Q: What is the target?

A: It is a protein from Thorsellia anophelis DSM 18579, annotated as containing a cyanophage baseplate Pam3 plug gp18 domain. The sequence here may be just one domain.

Q: These are the starting sequences.

Target: MLKIPLDRDAYFQQSFELSPDYRIQITFRFNSIATDWMIDVFDYHLQRYVAQGVALVVGVPLLWRHPIDYFFLLNDLSGLDIDPFSVNDLANRFEFYVLMKNELKA

Binder, a 122-residue nanobody: QVQLQESGGGLVQAGGSLRLSCAASGTISFIYSMGWYRQAPGKERELVASINMFGTTNYADSVKGRFTISRDNAKNTVYLQMNSLKPEDTAVYYCAVGLNFTSLRKGSADYWGQGTQVTVSS

Predicted starting complex, target first:
């Protein structure tokens, strides 16, 4: 699994390789109306967004049911398992991970 | 079918220490969270401590600073180190496991141990 860096801004992007020659970009954006964080995921290998407007929720395998080989988990470092609800809490309180779906098969 | 084997309970004097262990076995897909609940006579069962797959812990306020939870993912085993024990800690302690994405912190568990008695004498 890979830990994705989180910035303190209300909008930021992280791009990286899941494996050699397999690159994705994640856009993180705070929705001030719903007071939640969202992600959009662009897959450079597939040349399309595989998801847009996915809410960041603690303990949920984000994109698990999408037809891709990876998914995401959000970990609340406080242990309270409260979803991020402000601009300042994402980078201060959370870790964000990308995992390959086969990593969970025993 | 998951089986939970608890150990480490017993009688101890106030100020003493005990270490509980719980090993999960059987058909195990993915353990997201492990932890310990306790129940004293006439009281509701309460979450004592939990630990998730990332090592993030949560403790009841009454045990913070005295109890330490840890887990060995290779052995599917959770431990509770209980120091500075008080008579108020007397209870049956239950191991609990959340599979897949079940979080003990949110009050859910998929499997429970049979319980081990901890008695702290004054």
């Amino acid at each position: 699994m890979l830990k994705i860096p989180l910035d303190r801004d209300a909008y930021f992007q992280q791009s990286f390789e899941l494996s050699p020659d397999y690159r994705i970009q994640i856009t993180f954006r705070f929705n001030s109306i719903a007071t939640d964080w969202m992600i959009d995921v662009f897959d450079y290998h597939l040349q399309r967004y595989v998801a847009q407007g996915v809410a960041l929720v603690v303990g949920v395998p984000l994109l698990w049911r999408h037809p891709i080989d990876y998914f995401f988990l959000l970990n609340d470092l406080s242990g309270l398992d409260i979803d991020p609800f402000s601009v300042n809490d994402l980078a201060n309180r959370f870790e964000f991970y990308v995992l390959m779906k086969n990593e969970l098969k025993a | 079918q998951v089986q939970l084997q608890e150990s480490g309970g017993g009688l101890v004097q106030a100020g003493g220490s005990l270490r509980l262990s719980c090993a999960a076995s059987g058909t195990i897909s993915f353990i997201y969270s492990m932890g310990w609940y306790r129940q004293a006579p006439g009281k509701e069962r309460e979450l004592v401590a939990s630990i998730n797959m990332f090592g993030t812990t949560n403790y009841a306020d009454s045990v913070k600073g005295r109890f330490t939870i840890s887990r060995d993912n290779a052995k599917n085993t959770v431990y509770l180190q209980m120091n500075s024990l008080k008579p108020e800690d007397t209870a049956v302690y239950y191991c609990a496991v959340g599979l897949n994405f079940t979080s003990l912190r949110k009050g859910s568990a998929d499997y429970w141990g049979q319980g081990t008695q901890v008695t702290v004498s004054s």

Where does the binder sit?

A: Against strands carrying the target's Phe71, Leu73, Asn75 and Tyr97, with loops and the helical Leu104 nearby. The surface mixes hydrophobic side chains with polar ones such as Asn75 and Asp81, and all three of the binder's CDR loops reach it. Numbering is sequential along each chain, with no antibody scheme. Every structure and outcome here is computed, and none has experimental support. Each design is compared with the best so far, called the reference, which begins as the starting binder.

Q: Is it correct to say that F54V outperforms the reference?

A: No, it is predicted to underperform. The binder's Phe54, in CDR2, rests against the target's Met1, Leu73, Asn75 and Tyr97. With valine, no reliable binding pose emerges. The smaller side chain may leave that patch underfilled in this arrangement of the loop.

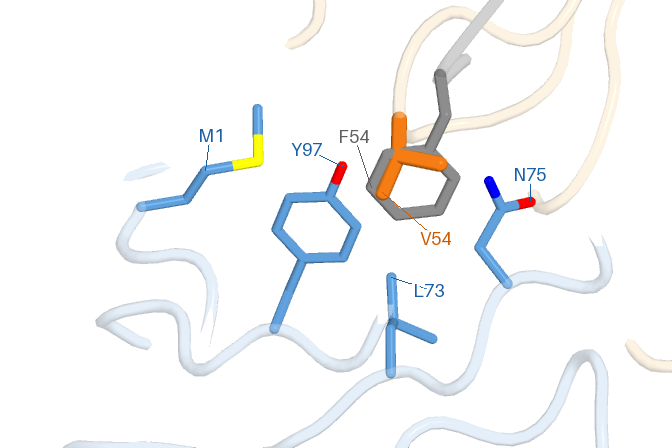
F54V beside target Met1, Leu73, Asn75 and Tyr97, with the old side chain gray, the new one orange and target residues blue. These views use one predicted model apiece and draw its polar contacts as dashes; only those that persist from model to model count as bonds in the text.

Q: Does S29D+F101V damage the interface?

A: Yes, predicted binding suffers. The binder's Ser29, in CDR1, only grazes the target's Leu104 and Ala106, while its Phe101, in CDR3, lies against target Pro61, Phe71 and Leu73. The variant has no dependable placement, and this design alone cannot divide the blame.

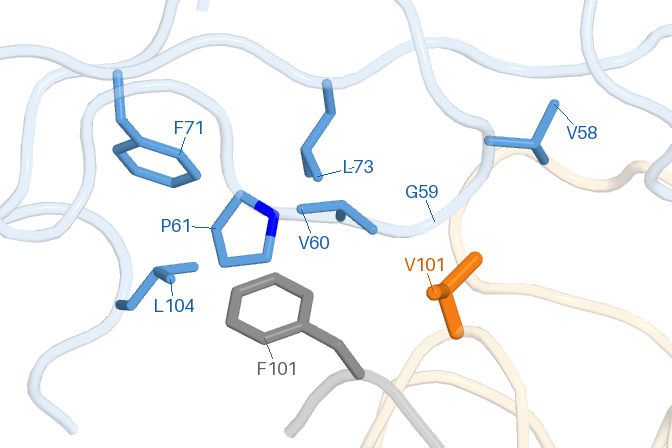
F101V, laid onto the earlier pose, with target Pro61, Phe71 and Leu73.

Q: So if I introduce F101V by itself, does binding go down?

A: Yes, it is predicted to drop, again without a convincing pose. This swap is therefore enough to do harm here, probably because valine cannot replace the ring's broad hydrophobic contact with the target's Pro61, Phe71 and Leu73.

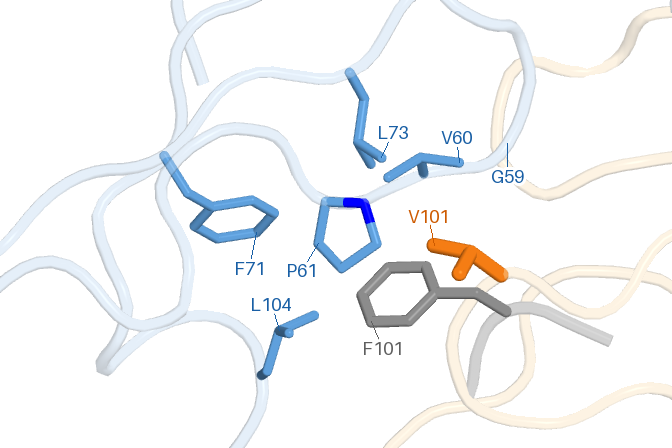
F101V near target Pro61, Phe71, Leu73 and Leu104.

Q: Does binding rise after T56S?

A: No, predicted binding falls sharply. The binder's Thr56, in CDR2, hydrogen-bonds to the target's Asn75 and leans on its Leu77. Serine keeps a hydroxyl, yet the pose becomes uncertain. Threonine's extra methyl may help with packing or with holding that hydroxyl in position.

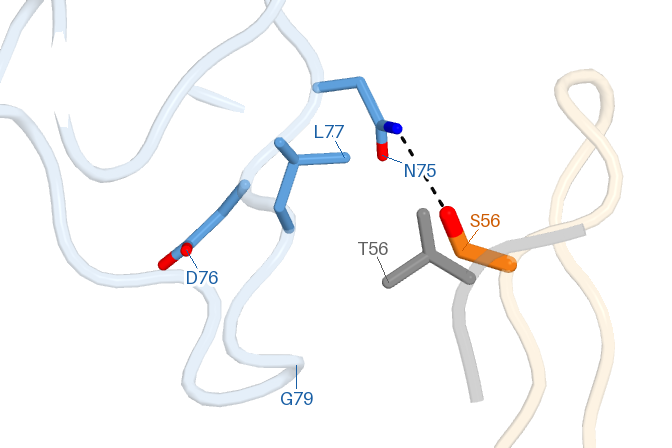
T56S with target Asn75, Asp76, Leu77 and Gly79.

Q: Suppose I introduce M53V. What happens to binding?

A: It is expected to decrease, and no trustworthy pose remains. The binder's Met53, in CDR2, only brushes the target's Leu73 and Leu99, so its contacts do little to explain the loss.

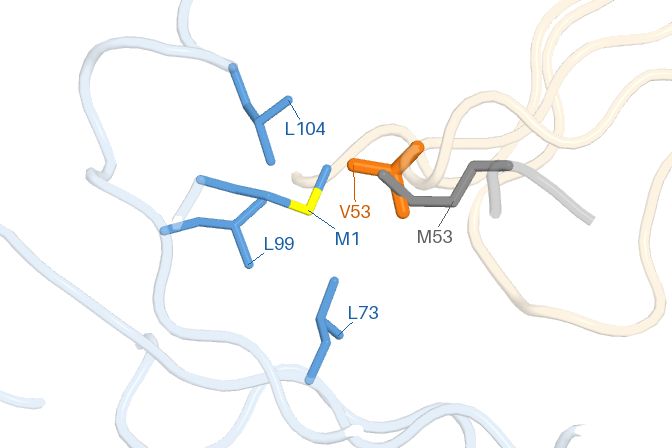
M53V with target Met1, Leu73, Leu99 and Leu104.

Q: Would it be correct to say that F54R beats the reference?

A: No, it is predicted to do far worse, with no settled pose. Arginine brings a positive charge to where the binder's ring covers the target's Met1, Leu73, Asn75 and Tyr97. That uncharged patch probably offers little compensation for pulling a charge out of water.

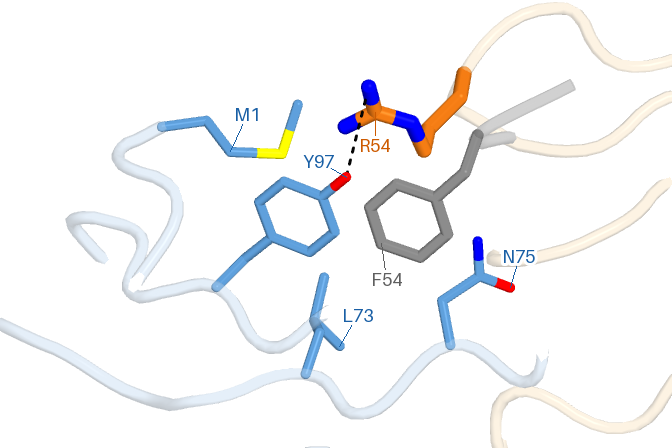
F54R with target Met1, Leu73, Asn75 and Tyr97.

Q: Can you tell me whether T56K+R105I harms the interface?

A: Yes, predicted binding suffers badly, and the binder cannot be placed with confidence. The pair removes Thr56, with its hydrogen bond to the target's Asn75, and the CDR3 residue Arg105, which hydrogen-bonds to the backbone of target Gly79 and lies against Leu80 and Asp81. Either loss could matter.

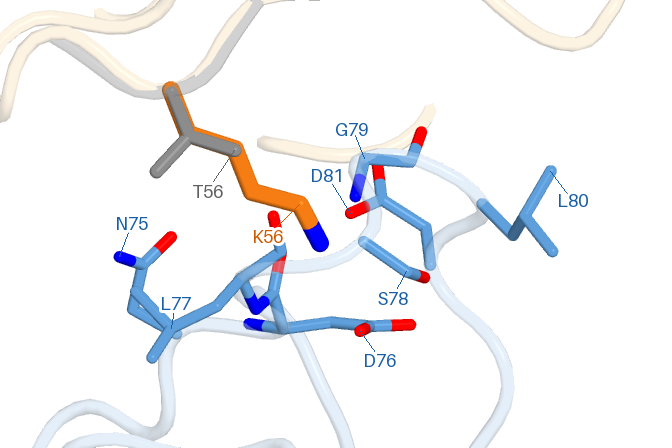
T56K, laid onto the earlier pose, with target Asn75, Leu77, Gly79 and Asp81.

Q: If I introduce F54K, does binding go down?

A: Yes, it drops steeply in the prediction, leaving no credible pose. Like arginine, lysine replaces the ring with a flexible, charged chain. Both results suggest that the patch around the target's Met1, Leu73 and Tyr97 tolerates positive charge poorly.

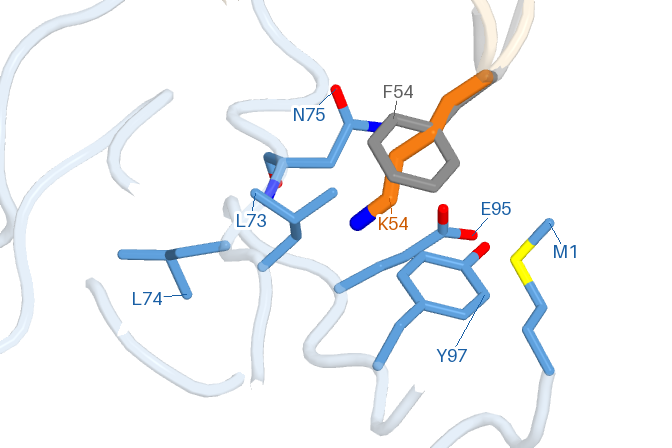
F54K, laid onto the earlier pose, with target Met1, Leu73, Asn75 and Tyr97.

Q: Is there a rise in binding after T56P?

A: No, computed binding falls a long way, and the placement is unreliable. Proline has neither a hydroxyl nor a backbone NH, so it is poorly equipped to inherit the hydrogen bond to the target's Asn75. Its ring may also distort CDR2.

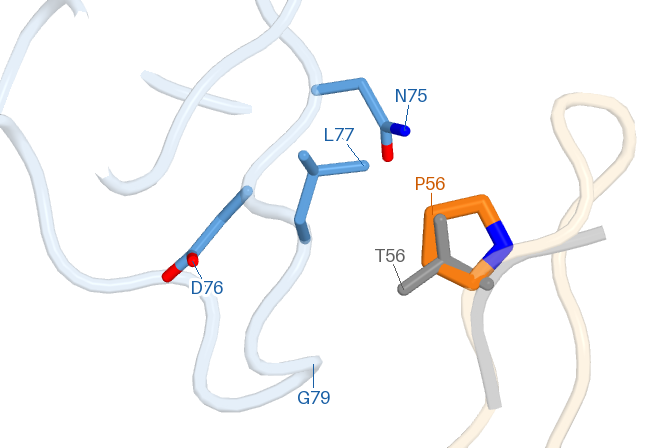
T56P, laid onto the earlier pose, with target Asn75, Asp76 and Leu77.

Q: What happens to binding with M53V+F54V?

A: Predicted binding increases, and this becomes the reference. The binder shifts its pose. Its Val53 now packs against the target's Leu104, while Val54 keeps the same partners as the old ring: target Met1, Leu73, Asn75 and Tyr97.

In CDR1, the binder's Phe30 gains target Pro61 and Phe71, and its Tyr32 gains Leu73. Meanwhile, the binder's Thr56 leaves target Leu77, and its Phe101 leaves Pro61 and Leu73, now lying on Val58, Gly59 and Asp81. Each swap is unfavorable alone, so the benefit belongs to the pair. Shrinking both neighbors may let the binder settle with CDR1 over the hydrophobic surface.

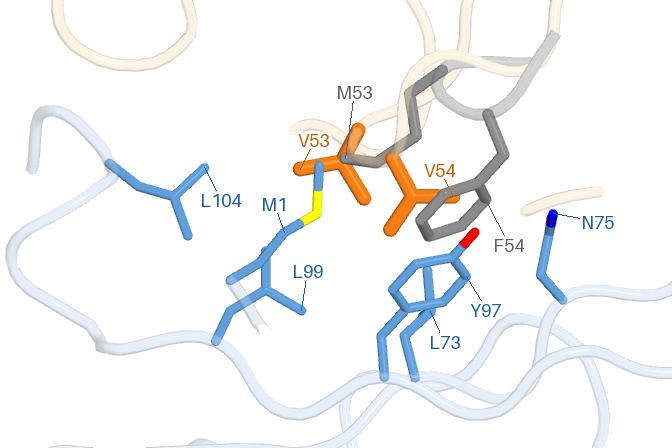
M53V+F54V with target Met1, Leu73, Asn75, Tyr97, Leu99 and Leu104.

Q: Is it correct that N52G+F101L outperforms this new reference?

A: No, it is predicted to underperform by a wide margin. The binder's Asn52, in CDR2, hydrogen-bonds to the target's Asn75, whereas glycine makes no lasting contact. Leu101 retains the ring's target partners, Val58, Gly59 and Asp81. The missing hydrogen bond is the likelier cause, perhaps along with a looser loop, but neither swap is seen alone.

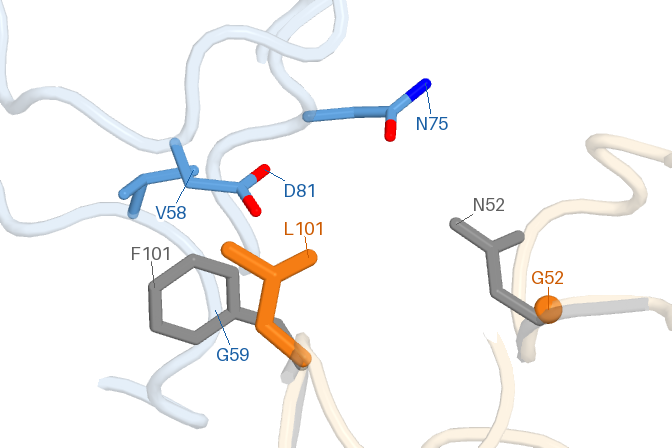
N52G+F101L with target Val58, Gly59, Asn75 and Asp81.

Q: Does T56L damage the interface?

A: Yes, modelled binding suffers severely, and no firm pose emerges. The binder's Thr56 still hydrogen-bonds to the target's Asn75 in the reference. Leucine's side chain cannot do that, and its extra bulk may crowd the spot.

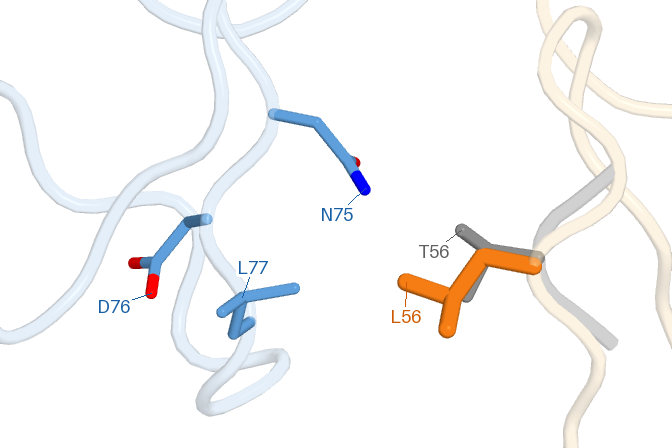
T56L with target Asn75, Asp76 and Leu77.

Q: So if I introduce F101V into the current reference, does binding go down?

A: No, it is predicted to go up, and the swap is carried forward. Val101 gives up the target's Val58 and Gly59 but stays against Asp81. Elsewhere, the binder's framework residue Ala74 gains a backbone-to-backbone hydrogen bond with target Glu103.

The same swap is harmful in the starting design, where the ring covers target Pro61, Phe71 and Leu73. With CDR1 now on those residues, the ring is probably dispensable, and trimming it may let the framework draw closer.

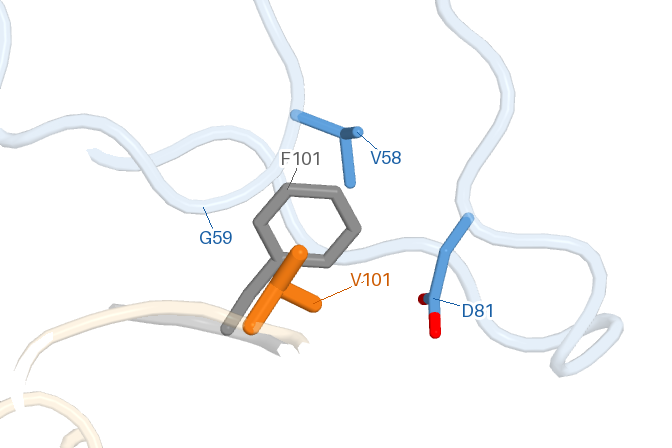
F101V with target Val58, Gly59 and Asp81.

Q: Does binding rise after F30I?

A: No, it falls heavily in the prediction. The binder's Ile30 touches the same target residues as Phe30: Pro61, Trp64, Phe71 and Leu104. However, the backbone bond from binder Ala74 to target Glu103 disappears, and binder Val101 moves from target Asp81 to Val60. A flat ring may fit among these aromatic and proline rings better than a branched chain does, steadying the rest of the binder.

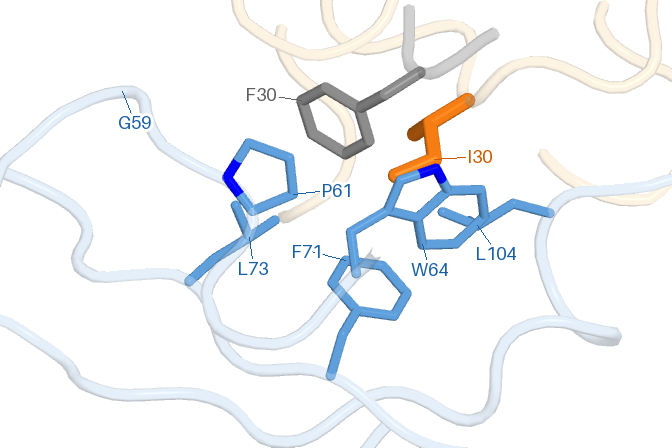
F30I with target Pro61, Trp64, Phe71 and Leu104.

Q: Say I introduce Y32K. What happens to binding?

A: It is expected to decrease greatly, with no dependable pose. The binder's Tyr32 lies across the target's Gly59 and Leu73. Lysine lacks that broad, flat face and brings a charge toward a nonpolar surface, which plausibly explains the loss.

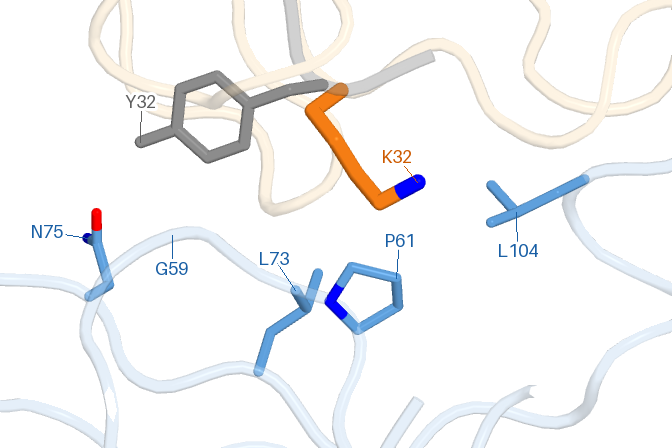
Y32K with target Gly59, Pro61, Leu73, Asn75 and Leu104.

Q: Is it correct to say that S29D outperforms the reference?

A: Yes, it is predicted to do better, and it becomes the reference. The binder's Ser29 has no consistent target contact, while Asp29 hydrogen-bonds to the target's Trp64 and forms a salt bridge with its Arg65. The carboxylate appears to put an idle position to use. Its earlier appearance is in the starting design and alongside F101V, which is harmful there even alone.

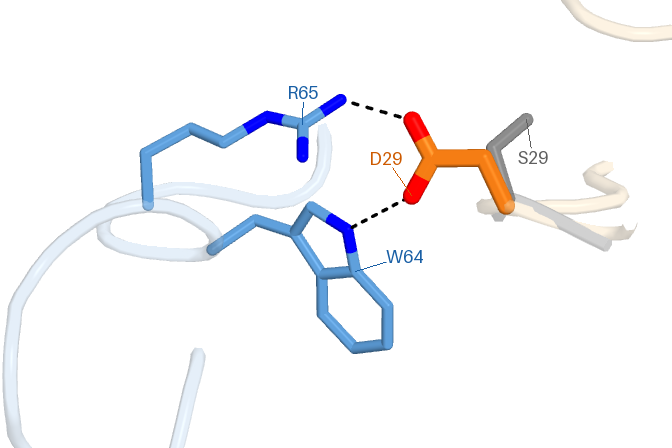
S29D with target Trp64 and Arg65.

Q: Can you tell me whether Y32H+T56D damages the interface?

A: Yes, predicted binding suffers, so the reference stays. The binder's His32 keeps the target's Gly59 but loses Leu73, while its Asp56 preserves the hydrogen bond to target Asn75. The smaller, more polar ring may be responsible, though a cost from the new negative charge cannot be excluded.

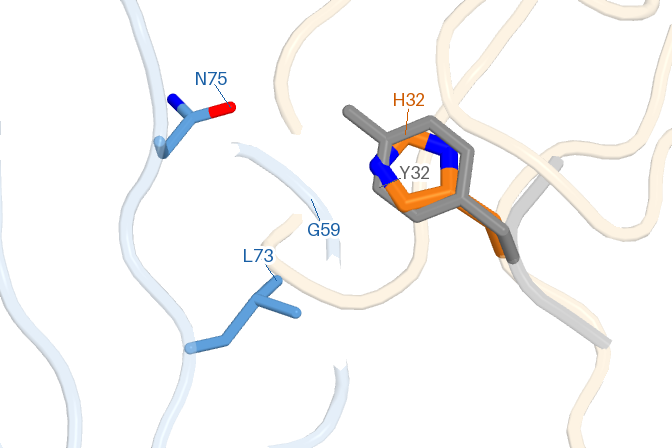
Y32H with target Gly59, Leu73 and Asn75.

Q: Which design is best overall?

A: The one carrying S29D+M53V+F54V+F101V. It is predicted to bind far better than the starting design, and its modelled interface is a confident one.

Its sequence is: QVQLQESGGGLVQAGGSLRLSCAASGTIDFIYSMGWYRQAPGKERELVASINVVGTTNYADSVKGRFTISRDNAKNTVYLQMNSLKPEDTAVYYCAVGLNVTSLRKGSADYWGQGTQVTVSS

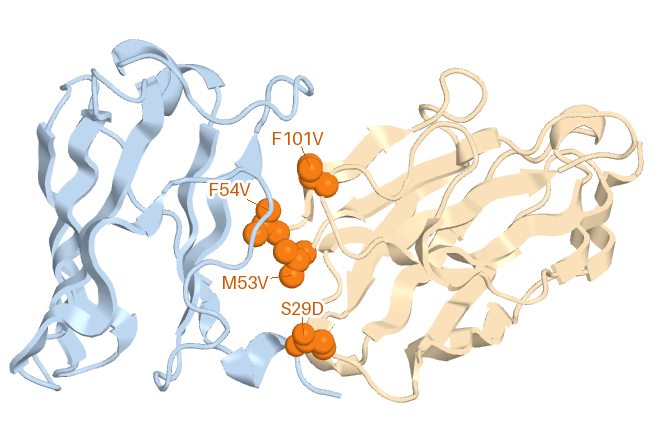
The whole final complex, with the target pale blue, the binder pale orange and side chains that differ from the start as orange spheres.

Q: What does this target want from a binder?

A: The predictions favor hydrophobic cover of its central surface, with polar partners around it. In the binder's CDR1, that means an aromatic Phe30 against target Pro61, Trp64, Phe71 and Leu104, Tyr32 over Gly59 and Leu73, and an acidic Asp29 facing Trp64 and Arg65.

In CDR2, they favor compact valines at 53 and 54, introduced together, covering target Met1, Leu73, Tyr97 and Leu104. The flanking Asn52 and Thr56 both hydrogen-bond to target Asn75. In CDR3, a small Val101 sits against target Asp81, which also forms a salt bridge with the binder's Arg105. The framework contributes too, with Asn73 on target Leu104 and Ala74 bonded to the Glu103 backbone.

The predictions argue against positive charge at binder positions 32 and 54, isoleucine at 30, and replacing Thr56, even with serine. Removing Asn52 or Arg105 also looks risky, though each is seen only alongside another swap. Finally, avoid trimming the ring at 101 while it still covers the target's hydrophobic surface, since valine is favored there only once CDR1 takes over that job.